# Editing a minibinder against a DUF4180 protein

The target is a DUF4180 domain-containing protein from the Bacteroidota/Chlorobiota group. Its binding site is a mostly helical surface, with a hydrophobic centre and a charged rim.

Target sequence: MDVGIVHGADHAYVKGEAGHALVKNERDLIDLIGFCGEHHADRVLLFAENLPEKFFELSSGEAGMVLQKFANYRVKVAAVLPASLVRGKFGEFVCETNRGGQFRVFQSPDQAVQWLAAD

Starting minibinder, 80 residues: MARKRRKYPDGEDFNRVYEQVLAAARRGLSDEELRAEVRRIYLEAMTAVSDLPPEEIERVVEAEVKWLMFVARREKARAQ

Backbone model:
């Protein structure tokens, strides 16, 4: 599984390896959550390539399934996505989730890490 | 035709697992005993709902126990 553990000031987080597919199905999600538990981390940083293409097609239901799984396990998720992916119906969805504390989308990795570090 | 079934405990079934794990964490078990109890809790819930093959069930249980032990150890520390 192409992930690493990163230690911040107050919290560790699991970081997906950029350019690699990571979360392809629900079993991959369970394995990722297990890695989180193994390393005492309840925060995850993902890049666009780590998520399945259907994640960005809102009508597929993929984003809902993925995010509900993380929410059930109380794992906070930040996604670093290029602005070109954040438009249309997916962009509207992002506007909604960015008001919450469970999942947020950023264009800047630094801002994503900053948000993940906050309580 | 095969009926669609759940692959994993979800909703209320998962919440029950979660609460059982918290309760186990408060029982003063050794780490080895706690891991065995956490595994038993999730395996029972998994086998009650899952239509996955046995080898897949084992893999899921292994991954879930890693996270549930994180929860249990945190609860044990909080209870002291």
């Amino acid at each position: 599984m192409d992930v690493g553990i990163v230690h911040g000031a107050d919290h560790a987080y699991v970081k997906g390896e950029a350019g690699h597919a990571l979360v392809k199905n629900e079993r991959d999600l369970i394995d990722l959550i297990g890695f989180c538990g193994e390393h005492h981390a309840d925060r995850v940083l993902l890049f666009a390539e780590n998520l399945p293409e259907k994640f960005f097609e809102l009508s597929s239901g993929e984003a809902g399934m993925v995010l509900q799984k993380f929410a059930n396990y109380r794992v906070k998720v930040a996604a670093v996505l290029p602005a070109s992916l954040v438009r249309g119906k997916f962009g509207e969805f992002v506007c909604e989730t960015n008001r919450g504390g469970q999942f947020r989308v950023f264009q800047s990795p630094d801002q994503a890490v900053q948000w993940l570090a906050a309580d | 035709m095969a009926r669609k079934r759940r692959k994993y405990p979800d909703g209320e079934d998962f919440n029950r697992v979660y609460e059982q794990v918290l309760a186990a964490a408060r029982r003063g078990l050794s780490d080895e005993e706690l891991r065995a109890e956490v595994r038993r809790i999730y395996l029972e819930a998994m086998t009650a709902v899952s239509d996955l093959p046995p080898e897949e069930i084992e893999r899921v249980v292994e991954a879930e126990v890693k996270w549930l032990m994180f929860v249990a150890r945190r609860e044990k520390a909080r209870a002291q």

On the target, I30, I33 and Y73 offer nonpolar surface, while G34 and G37 leave room for a partner to come close. Around them lie the acidic E26, E38 and D42 and the basic R27, K69 and R74. The binder meets this site mainly through helix 3, with support from helix 1 and its N-terminal loop. All structures and binding outcomes here are computed, not measured.

## Round 1: Y18F/E56K/A63V/W67D

With Y18F/E56K/A63V/W67D, the modelled interaction gets much weaker than that of the starting design. Binder W67 originally covers target I33, G37 and Y73, and binder E56 forms a salt bridge with target R27. Binder Y18 and A63 touch target R74 and I30, respectively.

The variant cannot be placed reliably. Burying an aspartate and turning a salt bridge into a repulsion are both plausible causes.

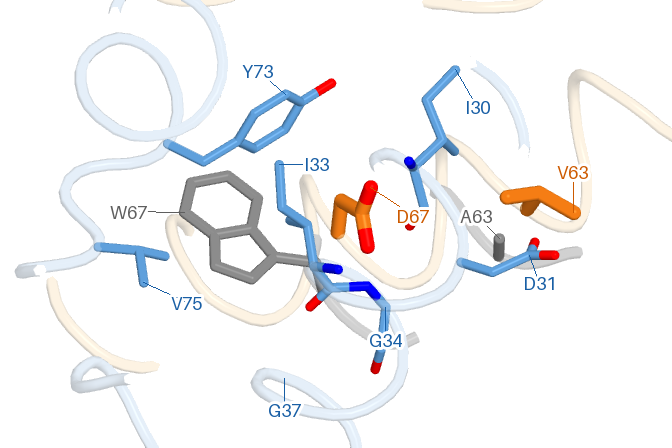
W67D and A63V near target I30, I33 and Y73, with old side chains in gray, new ones in orange and target residues in blue. Only one of the repeated predictions is pictured each time, with dashes for its possible hydrogen bonds; the discussion ignores those that don't recur across predictions.

## Round 2: N15D

N15D, in helix 1, makes the modelled interaction much weaker. The asparagine has no lasting target contact, yet with aspartate there the binder has no dependable pose. The contacts do not explain the loss.

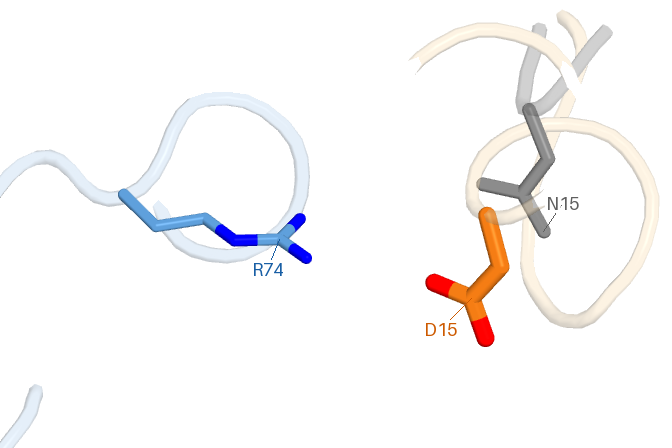
N15D beside target R74.

## Round 3: E56Y/K66N/W67Y

The helix 3 edits E56Y/K66N/W67Y weaken the modelled interaction greatly. The binder's placement becomes uncertain, perhaps because it gives up the salt bridges from E56 to target R27 and from K66 to target E38. The smaller ring at position 67 cannot be judged separately.

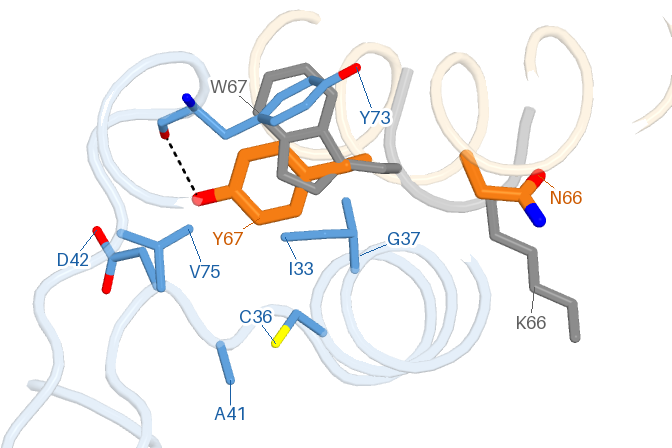
W67Y and K66N, with target I33, G37 and Y73.

## Round 4: F14H/E64K/W67Y/F70M

After F14H/E64K/W67Y/F70M, the modelled interaction is far weaker. Binder F14, E64 and W67 all originally touch target Y73, with E64 hydrogen-bonding to it, while binder F70 rests against target G37, H40, A41 and D42. No convincing arrangement emerges, possibly because so much of the surface around target Y73 changes at once.

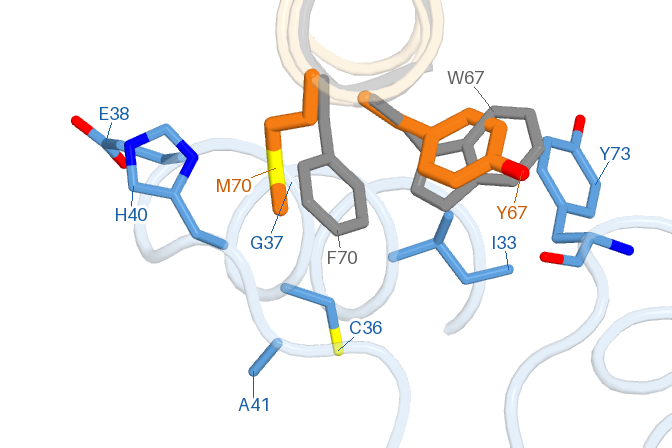
W67Y and F70M laid onto the earlier pose, near target I33, G37, H40 and Y73.

## Round 5: R59E/A63L/K66W

R59E/A63L/K66W sharply weakens the modelled interaction. Binder R59 sits near target R27, so glutamate looks like a better charge match, but the variant has no trustworthy pose. Leucine may crowd target I30, where alanine fits, and tryptophan cannot replace the lysine's salt bridge to target E38.

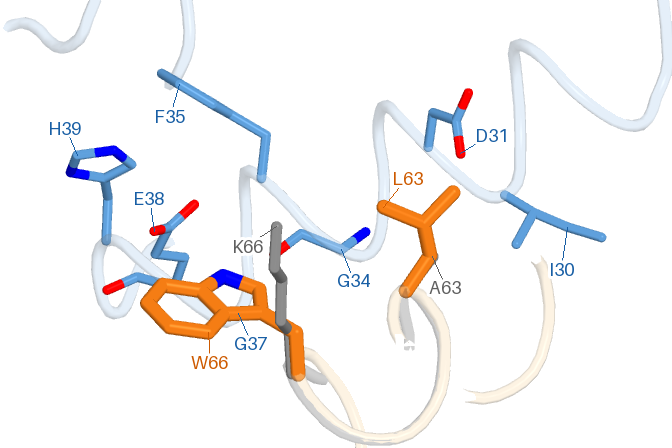
K66W and A63L laid onto the earlier pose, near target I30, G34 and E38.

## Round 6: R59M

With R59M alone, the modelled interaction becomes much weaker. The arginine lies against target R27 despite their like charges. Methionine removes that apparent repulsion, yet leaves the binder without a reliable placement, so the arginine may contribute something its contacts do not reveal. The starting sequence remains the working design.

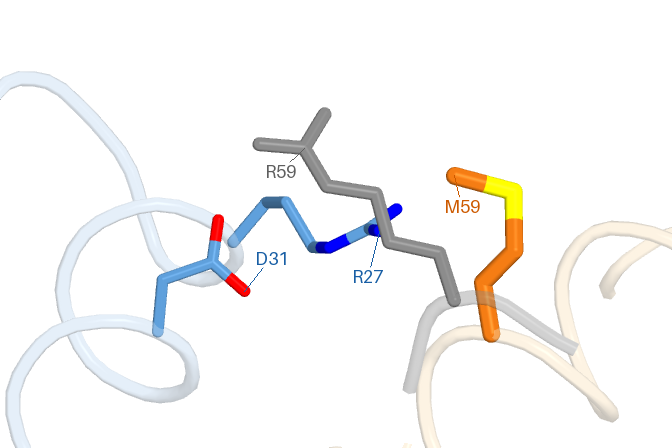
R59M with target R27 and D31.

## Round 7: R6E

R6E makes the modelled interaction much stronger. Neither residue at this position in the N-terminal loop keeps a contact with the target, so the interface offers no direct explanation. Reversing a charge in this very basic stretch might alter the loop's shape or its longer-range electrostatics. R6E enters the working design.

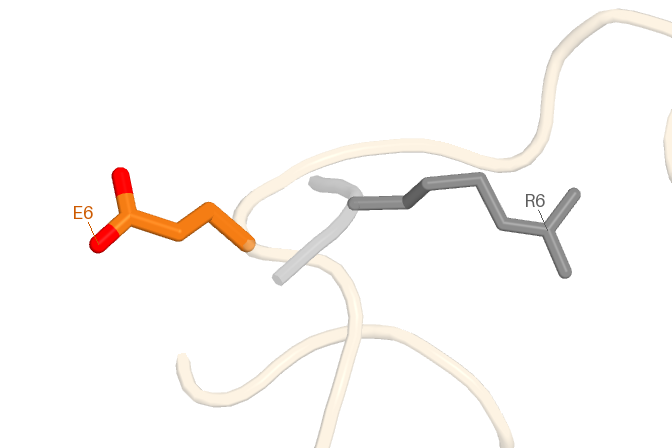
R6E, with no target residue near enough to be drawn.

## Round 8: N15D

Repeated with R6E in place, N15D again leaves the modelled interaction far weaker. Binder N15 still lacks a steady partner, and the aspartate variant cannot be positioned with confidence. The cause remains unclear.

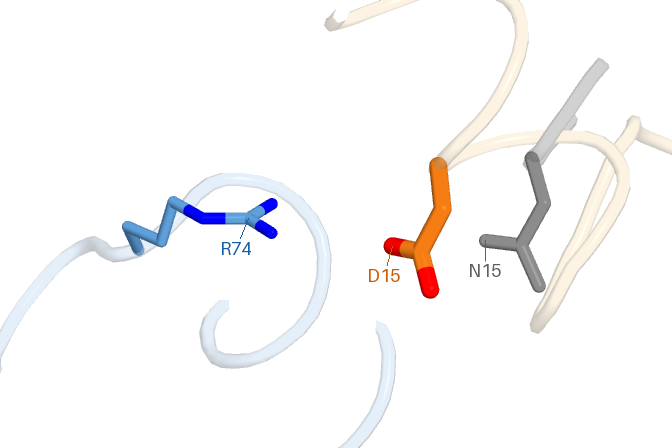
N15D and target R74.

## Round 9: R3G/Y8F/P9L/M46L

Under R3G/Y8F/P9L/M46L, the modelled interaction gets much weaker. In the binder's loop, F8 keeps the tyrosine's contacts with target E26 and I30 and adds K69 and Y73, while the new L9 grazes target N72. Binder positions 3 and 46, the latter in helix 2, have no steady target contact before or after. The added contacts do not account for the loss, and the working design is unchanged.

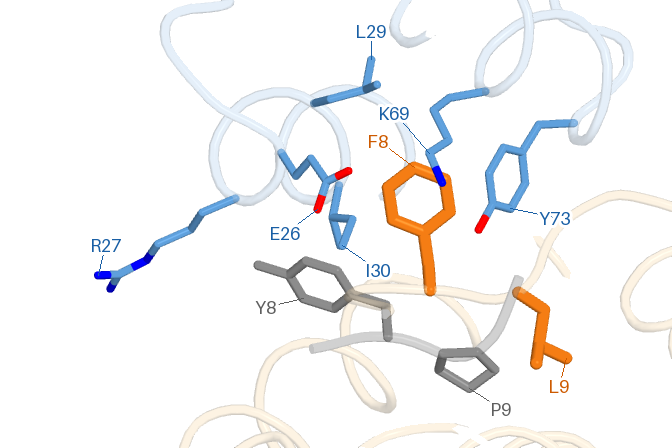
Y8F and P9L near target E26, I30, K69 and Y73.

## Round 10: Y8F/V60I/E64N

Y8F/V60I/E64N strengthens the modelled interaction. Binder F8 lies against target E26 and I30 as tyrosine does, suggesting that the hydroxyl is dispensable. In helix 3, I60 only brushes target I30, although it is larger than the valine it replaces.

Binder N64 loses the glutamate's contact with target I30 but still touches and hydrogen-bonds to target Y73, and binder F70 gains contact with target A41. A neutral amide may suit this nonpolar neighbourhood better than a carboxylate, though no edit is tested alone. All three are carried forward.

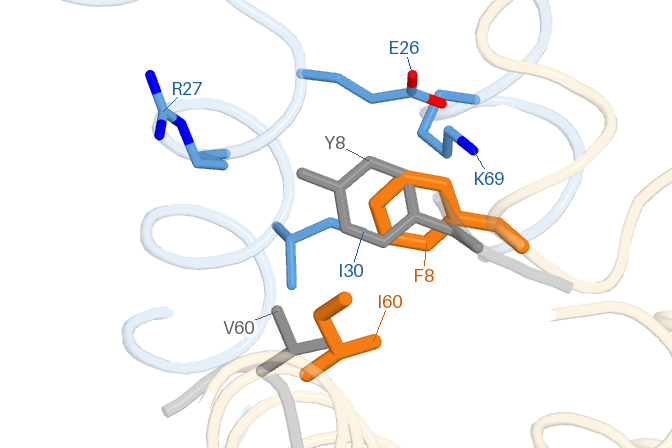
Y8F and V60I with target E26, R27, I30 and K69.

## Round 11: R3G/P9L/N15D

With R3G/P9L/N15D, the modelled interaction gets stronger. In the working design, binder N15 now hydrogen-bonds to target R74, and aspartate turns that link into a salt bridge. Having a partner already in reach may be why D15 is tolerated here, unlike in rounds 2 and 8.

The loop edits could also contribute. Binder G3 makes no steady contact and L9 skims target N72, while binder K7 gains target E26 and I30, and binder F8 gains target K69. Binder K66 loses its packing against target E38 but keeps the salt bridge. All three edits join the working design.

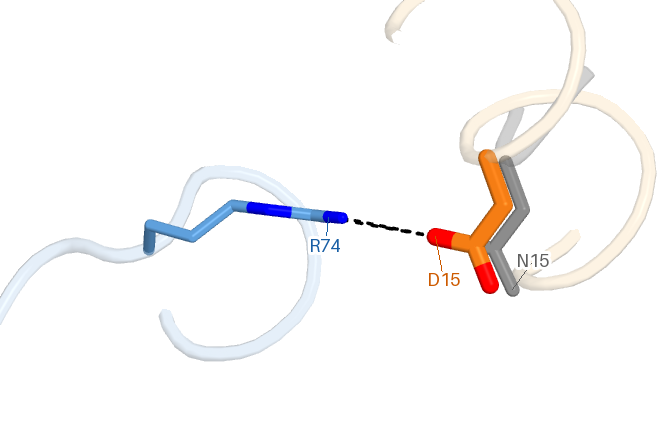
N15D next to target R74.

## Round 12: K66D

K66D weakens the modelled interaction severely. The lysine lies over target G34 and pairs with target E38. Aspartate is shorter and would face that glutamate with a like charge, which probably explains why no clear pose is found.

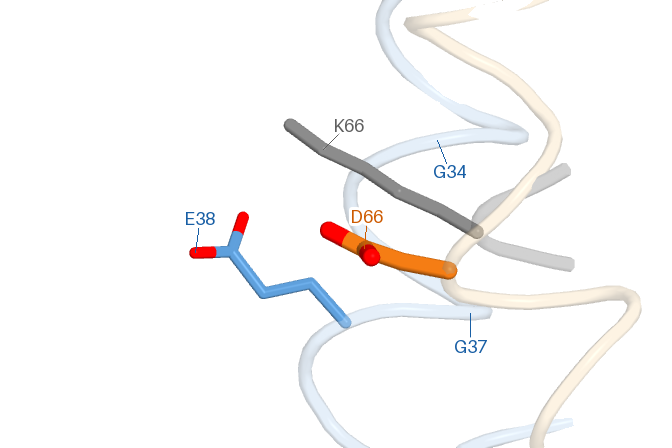
K66D laid onto the earlier pose, beside target G34, G37 and E38.

## Round 13: K66Y

With K66Y, the modelled interaction is also much weaker. The binder adopts a different pose, in which Y66 meets target L67 and Q68 instead of G34 and E38. Since an acid and a neutral ring both do poorly here, the lysine's salt bridge probably helps hold helix 3 in place. K66 stays.

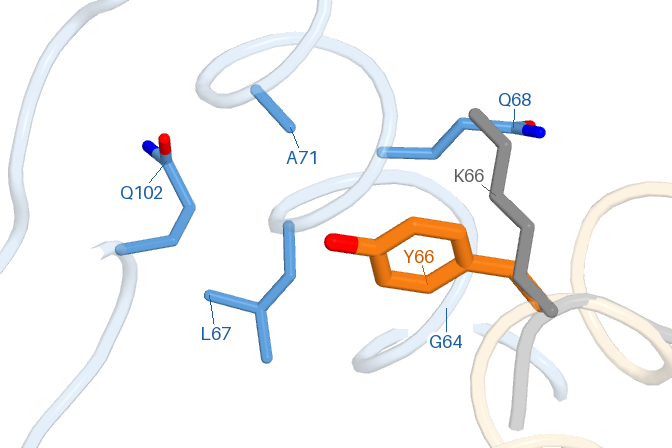
K66Y near target L67 and Q68, with the old binder laid onto the new pose.

## Round 14: K4R/D31E/W67Y/A79L

K4R/D31E/W67Y/A79L gives a stronger modelled interaction. Binder Y67 retains the tryptophan's contacts with target I33, C36 and Y73, adds G37 and V75, and hydrogen-bonds to the backbone of target Y73. The other edits, in the loop, helix 2 and helix 3, make no lasting target contact.

A slimmer ring with a polar tip is the most visible explanation, but it is not isolated, and W67Y also belongs to the losing combinations of rounds 3 and 4. The working design takes all four edits.

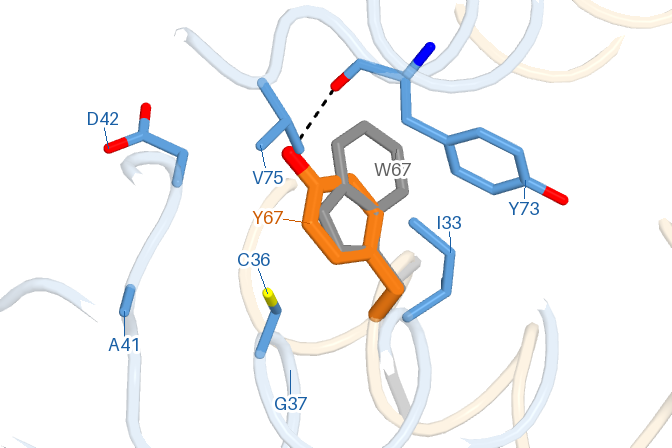
W67Y among target I33, C36, G37, Y73 and V75.

## Round 15: K7I/F8Q/K66L/Y67L

Following K7I/F8Q/K66L/Y67L, the modelled interaction gets weaker. The pose shifts, and the binder's loop leaves target E26 and I30. Binder I7 now touches target M65, while binder Q8 hydrogen-bonds to that residue's backbone and meets target Q68.

Binder L66 has no salt bridge and only grazes target R27 and I30. Binder L67 reaches target I30, I33 and Y73 but lacks the tyrosine's hydrogen bond. New contacts elsewhere, such as binder L68 against target Y73, apparently do not compensate, and the edits are dropped.

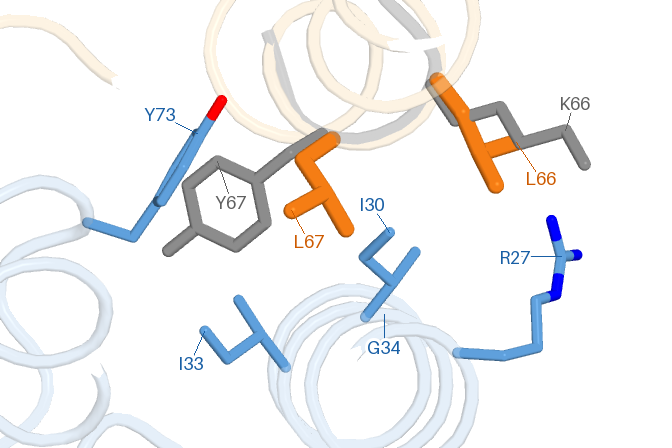
Y67L and K66L near target R27, I30, I33 and Y73, with the old binder laid onto the new pose.

## Round 16: R59A

R59A makes the modelled interaction far weaker. Alanine removes the like charge beside target R27, yet the binder's placement becomes unreliable, as it does with methionine and with the combination containing glutamate. The arginine might support the binder's own structure, but its target contacts give no explanation.

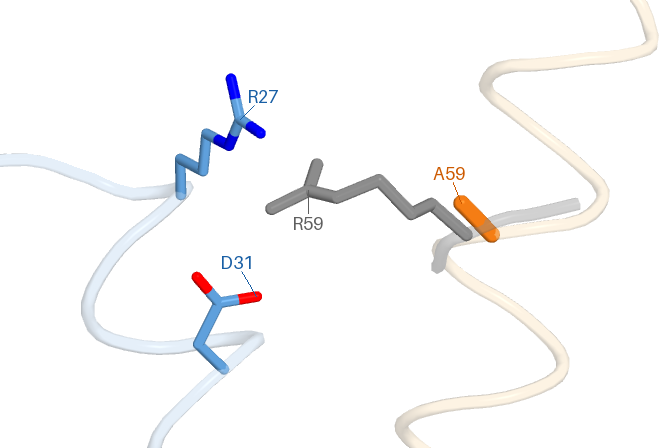
R59A laid onto the earlier pose, near target R27 and D31.

## What the target asks of a binder

The best design is that of round 14, with a modelled interaction much stronger than at the start and a confidently predicted interface. It carries R3G/K4R/R6E/Y8F/P9L/N15D/D31E/V60I/E64N/W67Y/A79L.

Final sequence: MAGRREKFLDGEDFDRVYEQVLAAARRGLSEEELRAEVRRIYLEAMTAVSDLPPEEIERIVEANVKYLMFVARREKARLQ

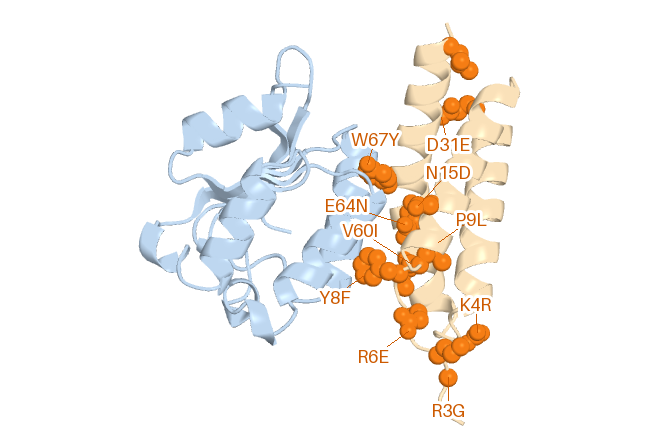
The final complex, with the target in pale blue, the binder in pale orange and side chains that differ from the start as orange spheres.

The predictions favor aromatic side chains across the centre of the site. Binder Y67 covers target I33, G37 and Y73, binder F8 spans target I30 and K69, binder F14 meets target N72 and Y73, and binder F70 lies along the target's H40 to D42 loop. Between them, the binder's aliphatic I60 and A63 face target I30, and its neutral N64 hydrogen-bonds to target Y73. Most of these preferences rest on combined edits.

At the rim, the favored design pairs opposite charges: binder K66 with target E38, binder R74 with target D42, and binder D15 with target R74, the last only in a suitable sequence background. The predictions also favor binder E6 and R59, for reasons the contacts do not show. They argue against replacing K66 or R59 and, less conclusively, against giving up the aromatic ring at binder position 67.